Researcher: The target is the small subunit of molybdopterin converting factor from Nocardia, and the binder is a 65-residue minibinder.

Target sequence: MTVRFVLPPSWPTLVGADLSELSTQATTIGQALTWLVDQHPIFGERIFDGERLAPWTIVCLNNTHILDLDTPIPAGDHELQIIPALVGG

Starting binder: SNFSKKETRNAYEKFKKAFEEYGYSIEDYIKNGPKALSKKAQDDFQKIFKKFSTKDAEIFSEMLQ

Folding the sequences together gives this model.
């Protein structure tokens, strides 16, 4: 139900804002990530490659790696972590 | 950094071994990035990344920053 974001430490610096308490309600991973990009469009190219998850961006629901944006988010509170594997960005 | 030198070296070696097992160089990945690579290579990297714990992935990501 509620998804709290855990973002890379460098991302708050990119936007000059405190991102420590971002959360949303979402039913799929893609919905949650779309919400995040709507809040901060600069993250769009780091998260998405066209209509799919960027291949260099690791996304974990709690401690489970997610590859499919249509992955449903179960009931309860969740943590969605974004871990970029890209140099020079 | 949130991780010790030993933790960083251990995570690096795990990723390096996994890259090499798929036929890729981690050094080339770090130098050149994944965007210029073929779709097959990009798909292989997703499979490589899936094999690692969230902690190891965080350590690797921090090394790239």
């Amino acid at each position: 139900m509620t998804v709290r974001f855990v973002l890379p430490p460098s991302w708050p610096t990119l936007v000059g804002a405190d991102l420590s308490e971002l959360s949303t309600q979402a039913t799929t991973i893609g919905q949650a990530l779309t919400w995040l990009v709507d809040q901060h469009p600069i993250f769009g190219e780091r998260i998405f490659d066209g209509e799919r998850l960027a291949p260099w961006t690791i996304v974990c629901l709690n401690n489970t790696h997610i590859l499919d944006l249509d992955t449903p988010i179960p009931a309860g509170d969740h943590e969605l972590q974004i871990i970029p594997a890209l140099v020079g960005g | 950094s949130n991780f010790s030198k030993k933790e960083t070296r251990n995570a690096y070696e795990k990723f390096k071994k996994a890259f090499e097992e798929y036929g890729y160089s981690i050094e080339d990945y770090i130098k050149n990035g994944p965007k210029a690579l073929s779709k097959k290579a990009q798909d292989d990297f997703q499979k490589i990344f899936k094999k690692f714990s969230t902690k190891d992935a965080e350590i690797f990501s921090e090394m790239l920053q």

Where is the site?

Modeller: It spans the target's strand residues Ile58, Cys60, Gln81 and Ile83, and loops carrying Arg52, Pro55, Trp56, His65, Leu67, Ala85 and Leu86. All structures and outcomes here are computed, with no experiment behind them. Each mutant is built on and compared with the reference, the best design so far.

Researcher: Should I prioritize the binder with Lys35 to Leu and Gln46 to Asn?

Modeller: No, predicted binding falls sharply. Loop residue Lys35 has no steady contact, while Gln46 in helix 3 rests against target Pro55. The mutant cannot be placed reliably, and the pair does not separate the two effects.

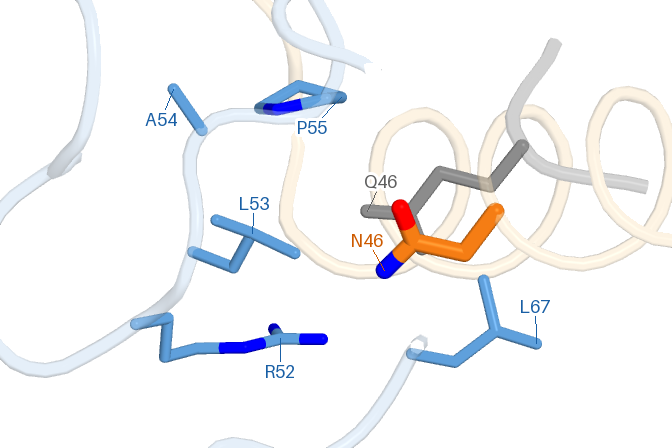
Gln46 to Asn, old side chain gray and new orange, with target Arg52, Pro55 and Leu67 in blue. Throughout, dashed lines are the polar contacts of just the one model drawn; only those that persist from model to model count as bonds in the text.

Researcher: Would you expect Tyr29 to Val to help engagement?

Modeller: No, it is expected to hinder it. Tyr29 in helix 2 lies against target Ala85 and hydrogen-bonds to its backbone. Valine touches target Leu86 instead, and binder Leu64 loses target Ala85 and Val87. Binder Gln46 gains a hydrogen bond, apparently too little to replace tyrosine's reach and hydroxyl.

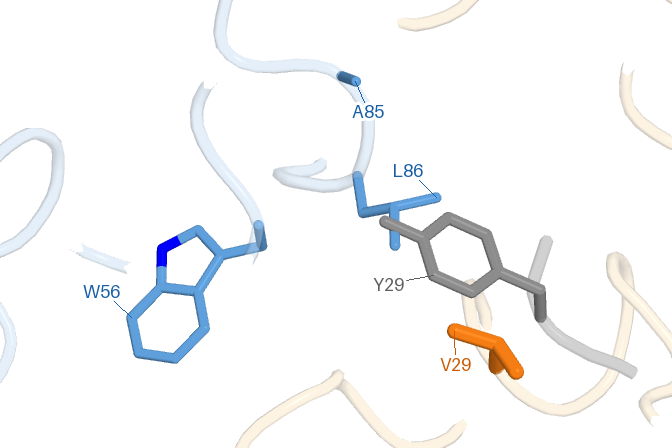
Tyr29 to Val, with target Trp56, Ala85 and Leu86.

Researcher: Is Phe60 to Tyr a gain-of-affinity substitution?

Modeller: No, predicted affinity drops steeply. Phe60 in helix 4 sits against target Ala85, and the mutant has no dependable binding mode. The added hydroxyl may be hard to bury.

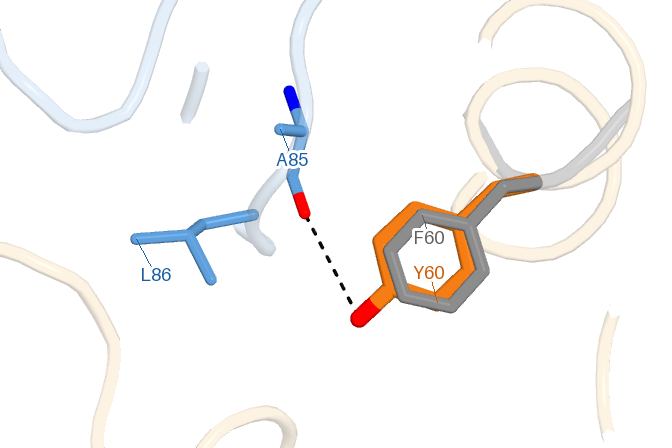
Phe60 to Tyr, with target Ala85 and Leu86.

Researcher: Where does Pro34 to Trp with Ser61 to Met land relative to the reference?

Modeller: Far below it in the predictions. Loop residue Pro34 touches target Trp56 and Leu86, and Ser61 in helix 4 hydrogen-bonds to the backbone of target Pro84. No convincing complex forms, and either larger side chain could be crowding the site.

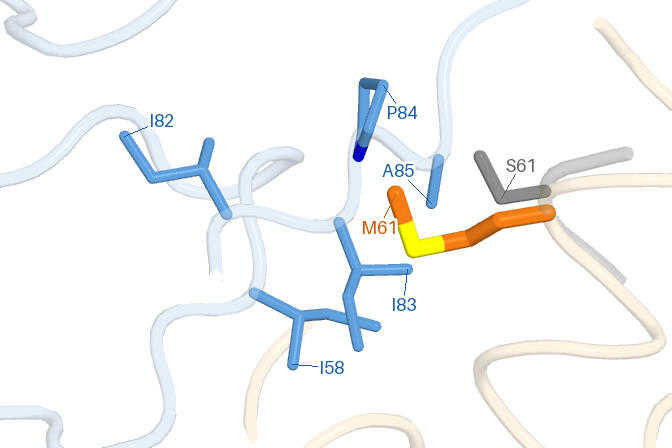
Ser61 to Met, laid onto the reference's pose, with target Ile83, Pro84 and Ala85.

Researcher: Is binding diminished with Phe60 to Leu?

Modeller: Yes, modelled binding is greatly diminished. Without the ring against target Ala85, the binder's placement becomes uncertain. Since tyrosine also fails, this design may need both phenylalanine's shape and its nonpolar character.

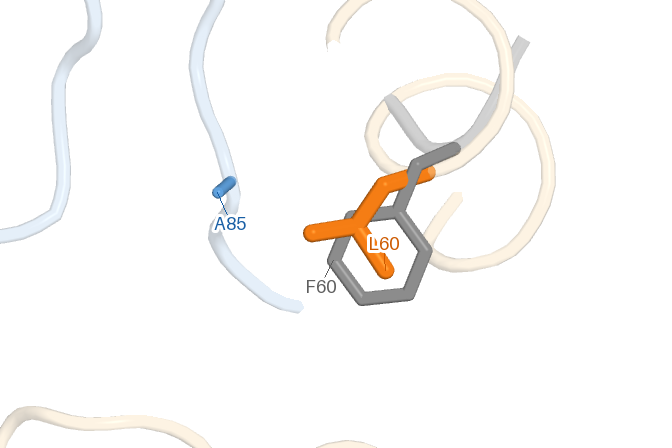
Phe60 to Leu, with target Ala85.

Researcher: Tell me what Tyr29 to Gln with Phe49 to Gln does to affinity.

Modeller: It lowers predicted affinity severely. Both rings contact target Ala85, and Phe49 in helix 3 also covers target Ile58. The mutant finds no clear position, plausibly because polar amides replace hydrophobic packing poorly, though neither substitution is isolated.

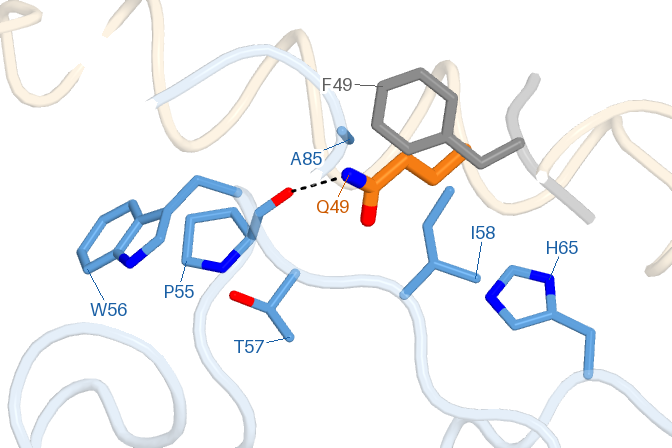
Phe49 to Gln, with target Ile58, His65 and Ala85.

Researcher: Should I prioritize Ala57 to Tyr?

Modeller: No, computed binding falls a long way. Ala57 in helix 4 meets target Ile83, and tyrosine leaves the docking unresolved. Its rigid, polar-tipped ring may not fit there.

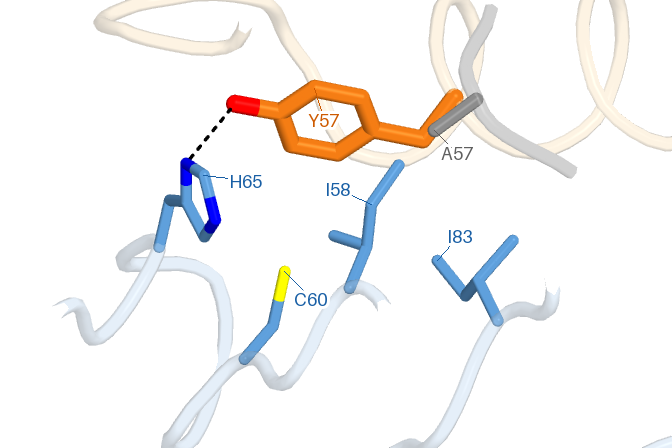
Ala57 to Tyr, with target Ile58, Cys60, His65 and Ile83.

Researcher: Would Ala57 to Gly with Glu58 to Gln help engagement?

Modeller: No, I expect it to hinder engagement badly. Both original residues touch target Ile83, and Glu58 hydrogen-bonds to target Gln81. No reliable complex emerges. Glycine may loosen the helix and remove packing, or the lost charge may matter.

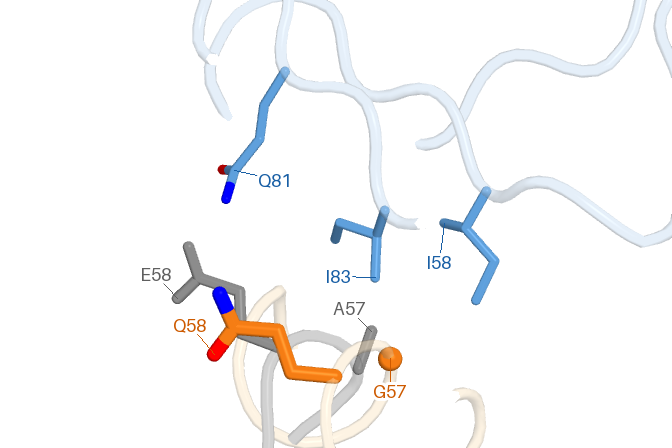
Ala57 to Gly and Glu58 to Gln, with target Ile58, Gln81 and Ile83.

Researcher: Is Lys35 to Ile a gain-of-affinity substitution?

Modeller: No, it greatly reduces predicted affinity. The binder loses its defined placement although Lys35 has no steady contact, so the contacts do not explain this.

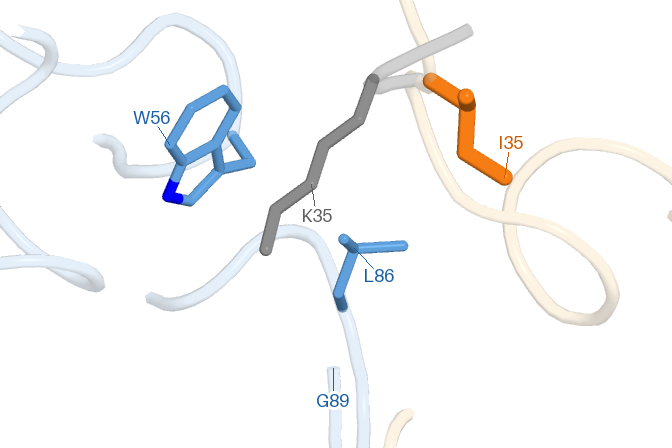
Lys35 to Ile, with target Trp56, Leu86 and Gly89.

Researcher: Where does Lys35 to Leu with Gln65 to Val land?

Modeller: It is predicted far below the reference. Gln65, the binder's last residue, only grazes target Ser10 and Leu86, yet the mutant's position is uncertain. Losing Lys35 may contribute, but the effects are not separated.

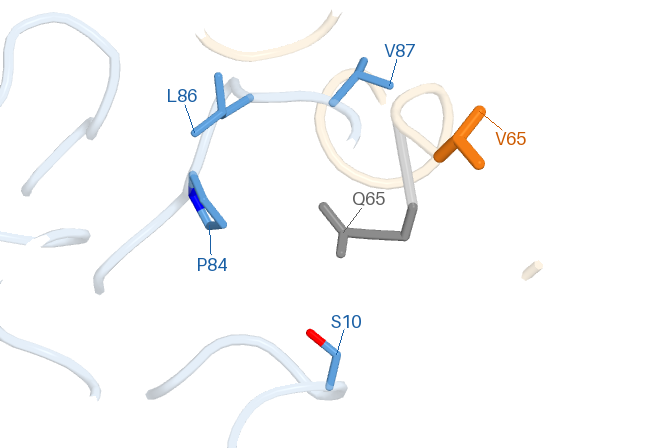
Gln65 to Val, laid onto the reference's pose, with target Ser10 and Leu86.

Researcher: Is binding diminished with Gln65 to Phe alone?

Modeller: Yes, predicted binding is much diminished. A glancing contact gives way to no trustworthy arrangement at all, a loss that so faint a contact cannot explain.

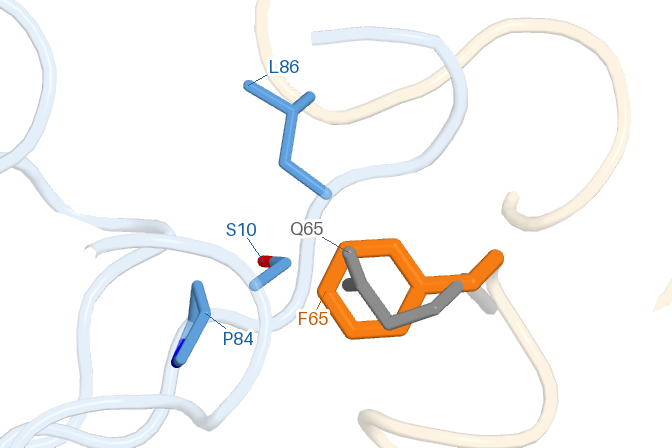
Gln65 to Phe, laid onto the reference's pose, with target Ser10, Pro84 and Leu86.

Researcher: Tell me what Gln65 to Tyr does to affinity.

Modeller: It lowers computed affinity sharply. Adding a hydroxyl to the ring does not restore a clear binding mode. Perhaps this terminus prefers a flexible polar side chain.

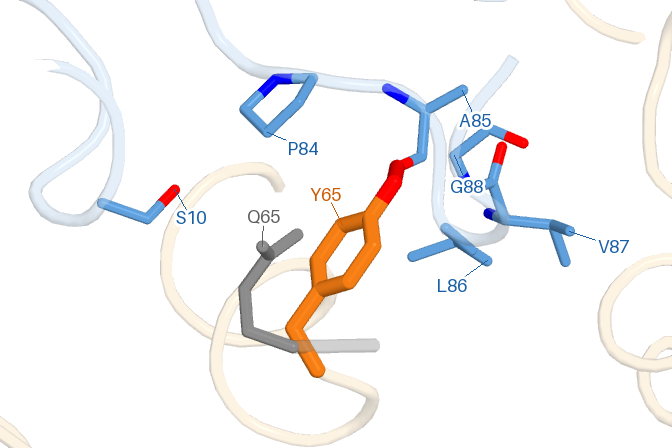
Gln65 to Tyr, with target Ser10, Leu86 and Val87.

Researcher: Should I prioritize Lys50 to Thr?

Modeller: Yes, predicted binding rises greatly, and this mutant becomes the reference. Lys50 in helix 3 touches target Leu67, whereas threonine meets both target His65 and Leu67. Its short, branched side chain may fit that loop more snugly. Binder Lys35 also gains target Leu86, while binder Glu58 and Phe60 lose their packing against target Gln81 and Ala85, respectively.

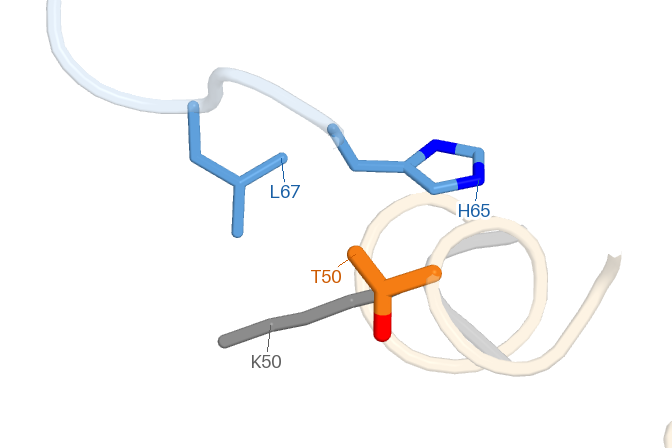
Lys50 to Thr, with target His65 and Leu67.

Researcher: Would you expect Thr50 to Ser to help?

Modeller: No, modelled engagement weakens. Serine keeps target His65 but loses Leu67, suggesting that threonine's methyl matters. Binder Gln46 gains hydrogen bonds to the target's backbone, but binder Lys35 leaves target Leu86, and binder Gln42 loses a hydrogen bond to target Arg52.

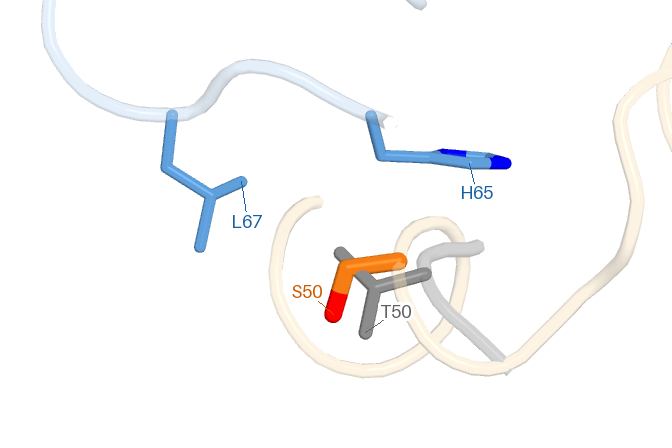
Thr50 to Ser, with target His65 and Leu67.

Researcher: Does Ile26 to Leu with Ala57 to Leu gain affinity?

Modeller: Yes, predicted affinity improves, and both join the reference. Position 26 in helix 2 has no steady contact either way. Leu57 reaches target Ile58 as well as Ile83, so an aliphatic chain may fill space that tyrosine cannot fit. Binder Gln46 trades packing for hydrogen bonds to the backbone of target Pro55 and Thr57, and binder Thr50 gains a backbone hydrogen bond to target His65, while binder Pro34 loses target Leu86. Neither substitution can be credited alone.

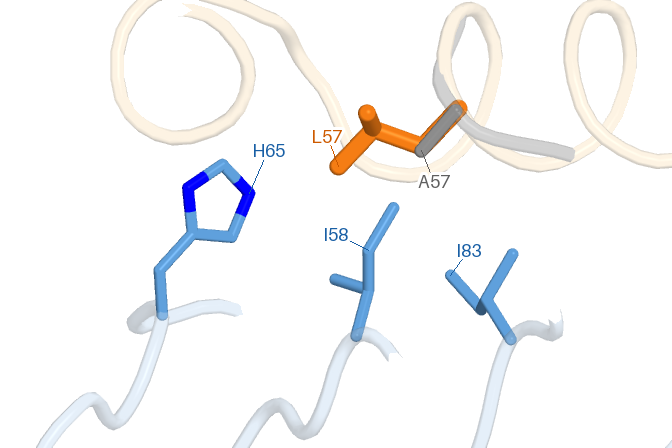
Ala57 to Leu, with target Ile58, His65 and Ile83.

Researcher: Where does Leu37 to Tyr with Thr54 to Ile land?

Modeller: About on par in the predictions, so the reference stays. Loop position 37 has no steady contact before or after. In helix 4, Ile54 keeps target Cys60 but loses threonine's packing and hydrogen bond with target Asn63. Binder Gln46 reverts from hydrogen bonding to packing, and binder Pro34 regains target Leu86, which may offset the losses.

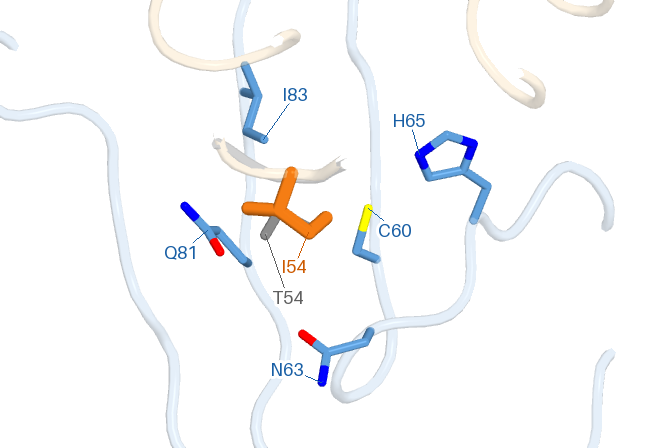
Thr54 to Ile, with target Cys60, Asn63 and Ile83.

Researcher: Is binding diminished with Phe52 to Met and Glu58 to Leu?

Modeller: Yes, predicted binding is diminished. Loop position 52 has no steady contact in the reference or the mutant. Leu58 exchanges the hydrogen bond to target Gln81 for packing against target Ile83. Binder Gln42 and Phe45 gain target Trp56, but binder Lys35 loses its contacts and Gln42 its bond to target Arg52. Either substitution could be responsible.

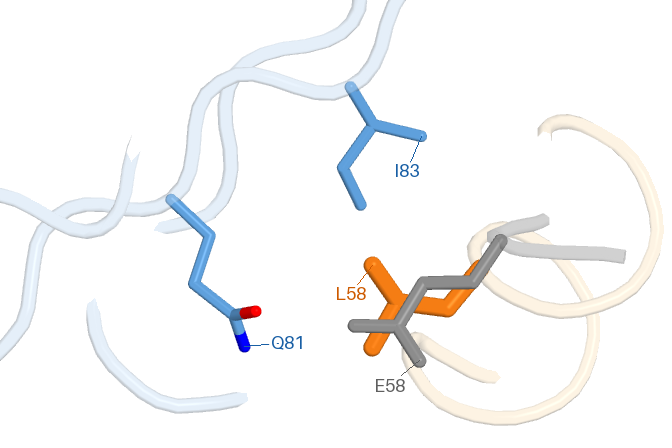
Glu58 to Leu, with target Gln81 and Ile83.

Researcher: Tell me what Phe52 to Glu does to affinity.

Modeller: It lowers predicted affinity. Neither residue steadily touches the target, though binder Gln46 loses its hydrogen bond to target Thr57. Direct contacts do not explain this, and the ring may support the binder's own fold.

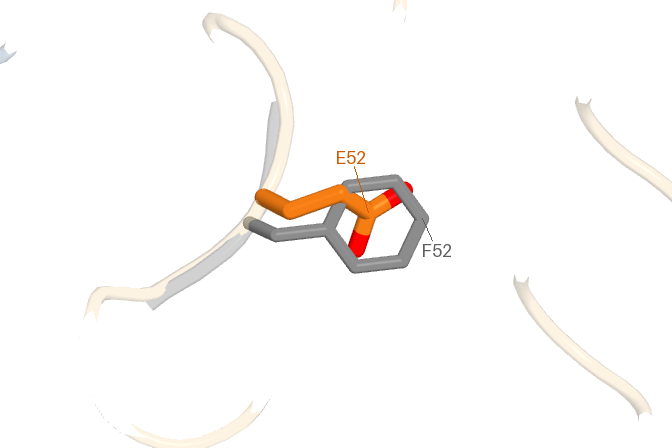
Phe52 to Glu, with no target residue close enough to draw.

Researcher: Which design is best overall?

Modeller: The one carrying Ile26 to Leu, Lys50 to Thr and Ala57 to Leu. It is predicted to bind far better than the start, with a confidently modelled interface.

Final binder: SNFSKKETRNAYEKFKKAFEEYGYSLEDYIKNGPKALSKKAQDDFQKIFTKFSTKDLEIFSEMLQ

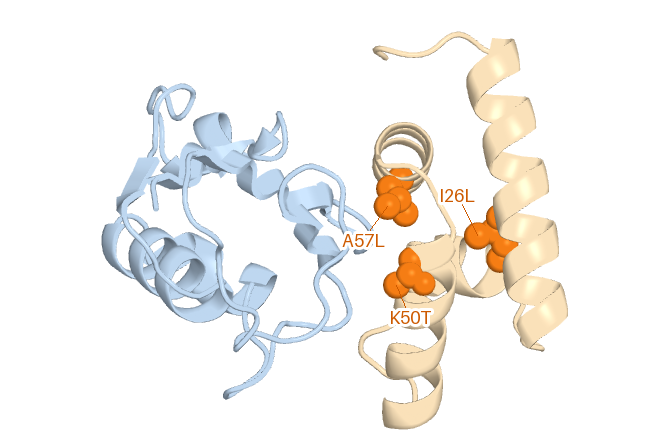
The final complex, target pale blue and binder pale orange, with the substituted side chains as orange spheres.

Researcher: What does this target want from a binder?

Modeller: The predictions favor a hydrophobic centre, with binder Phe49 and Leu57 covering target Ile58, Ile83 and Ala85. Binder Tyr29 and Leu64 hold the target's Ala85 loop, and binder Pro34 and Lys35 meet target Trp56. At binder position 50, compact, branched threonine suits target His65 and Leu67 better than lysine or serine.

Around that centre, the favored design keeps polar partners: binder Gln42 and Asp43 for target Arg52, binder Gln46 and Ser61 for the target's backbone, and binder Glu58 for target Gln81. Binder Thr54's hydrogen bond appears more negotiable.

In the binder, the predictions argue against valine at 29, tyrosine at 57, and the replacements tried for Phe52 and Phe60. They also disfavor hydrophobic or aromatic replacements for Lys35 and Gln65, so a residue with little target contact is not necessarily free to change.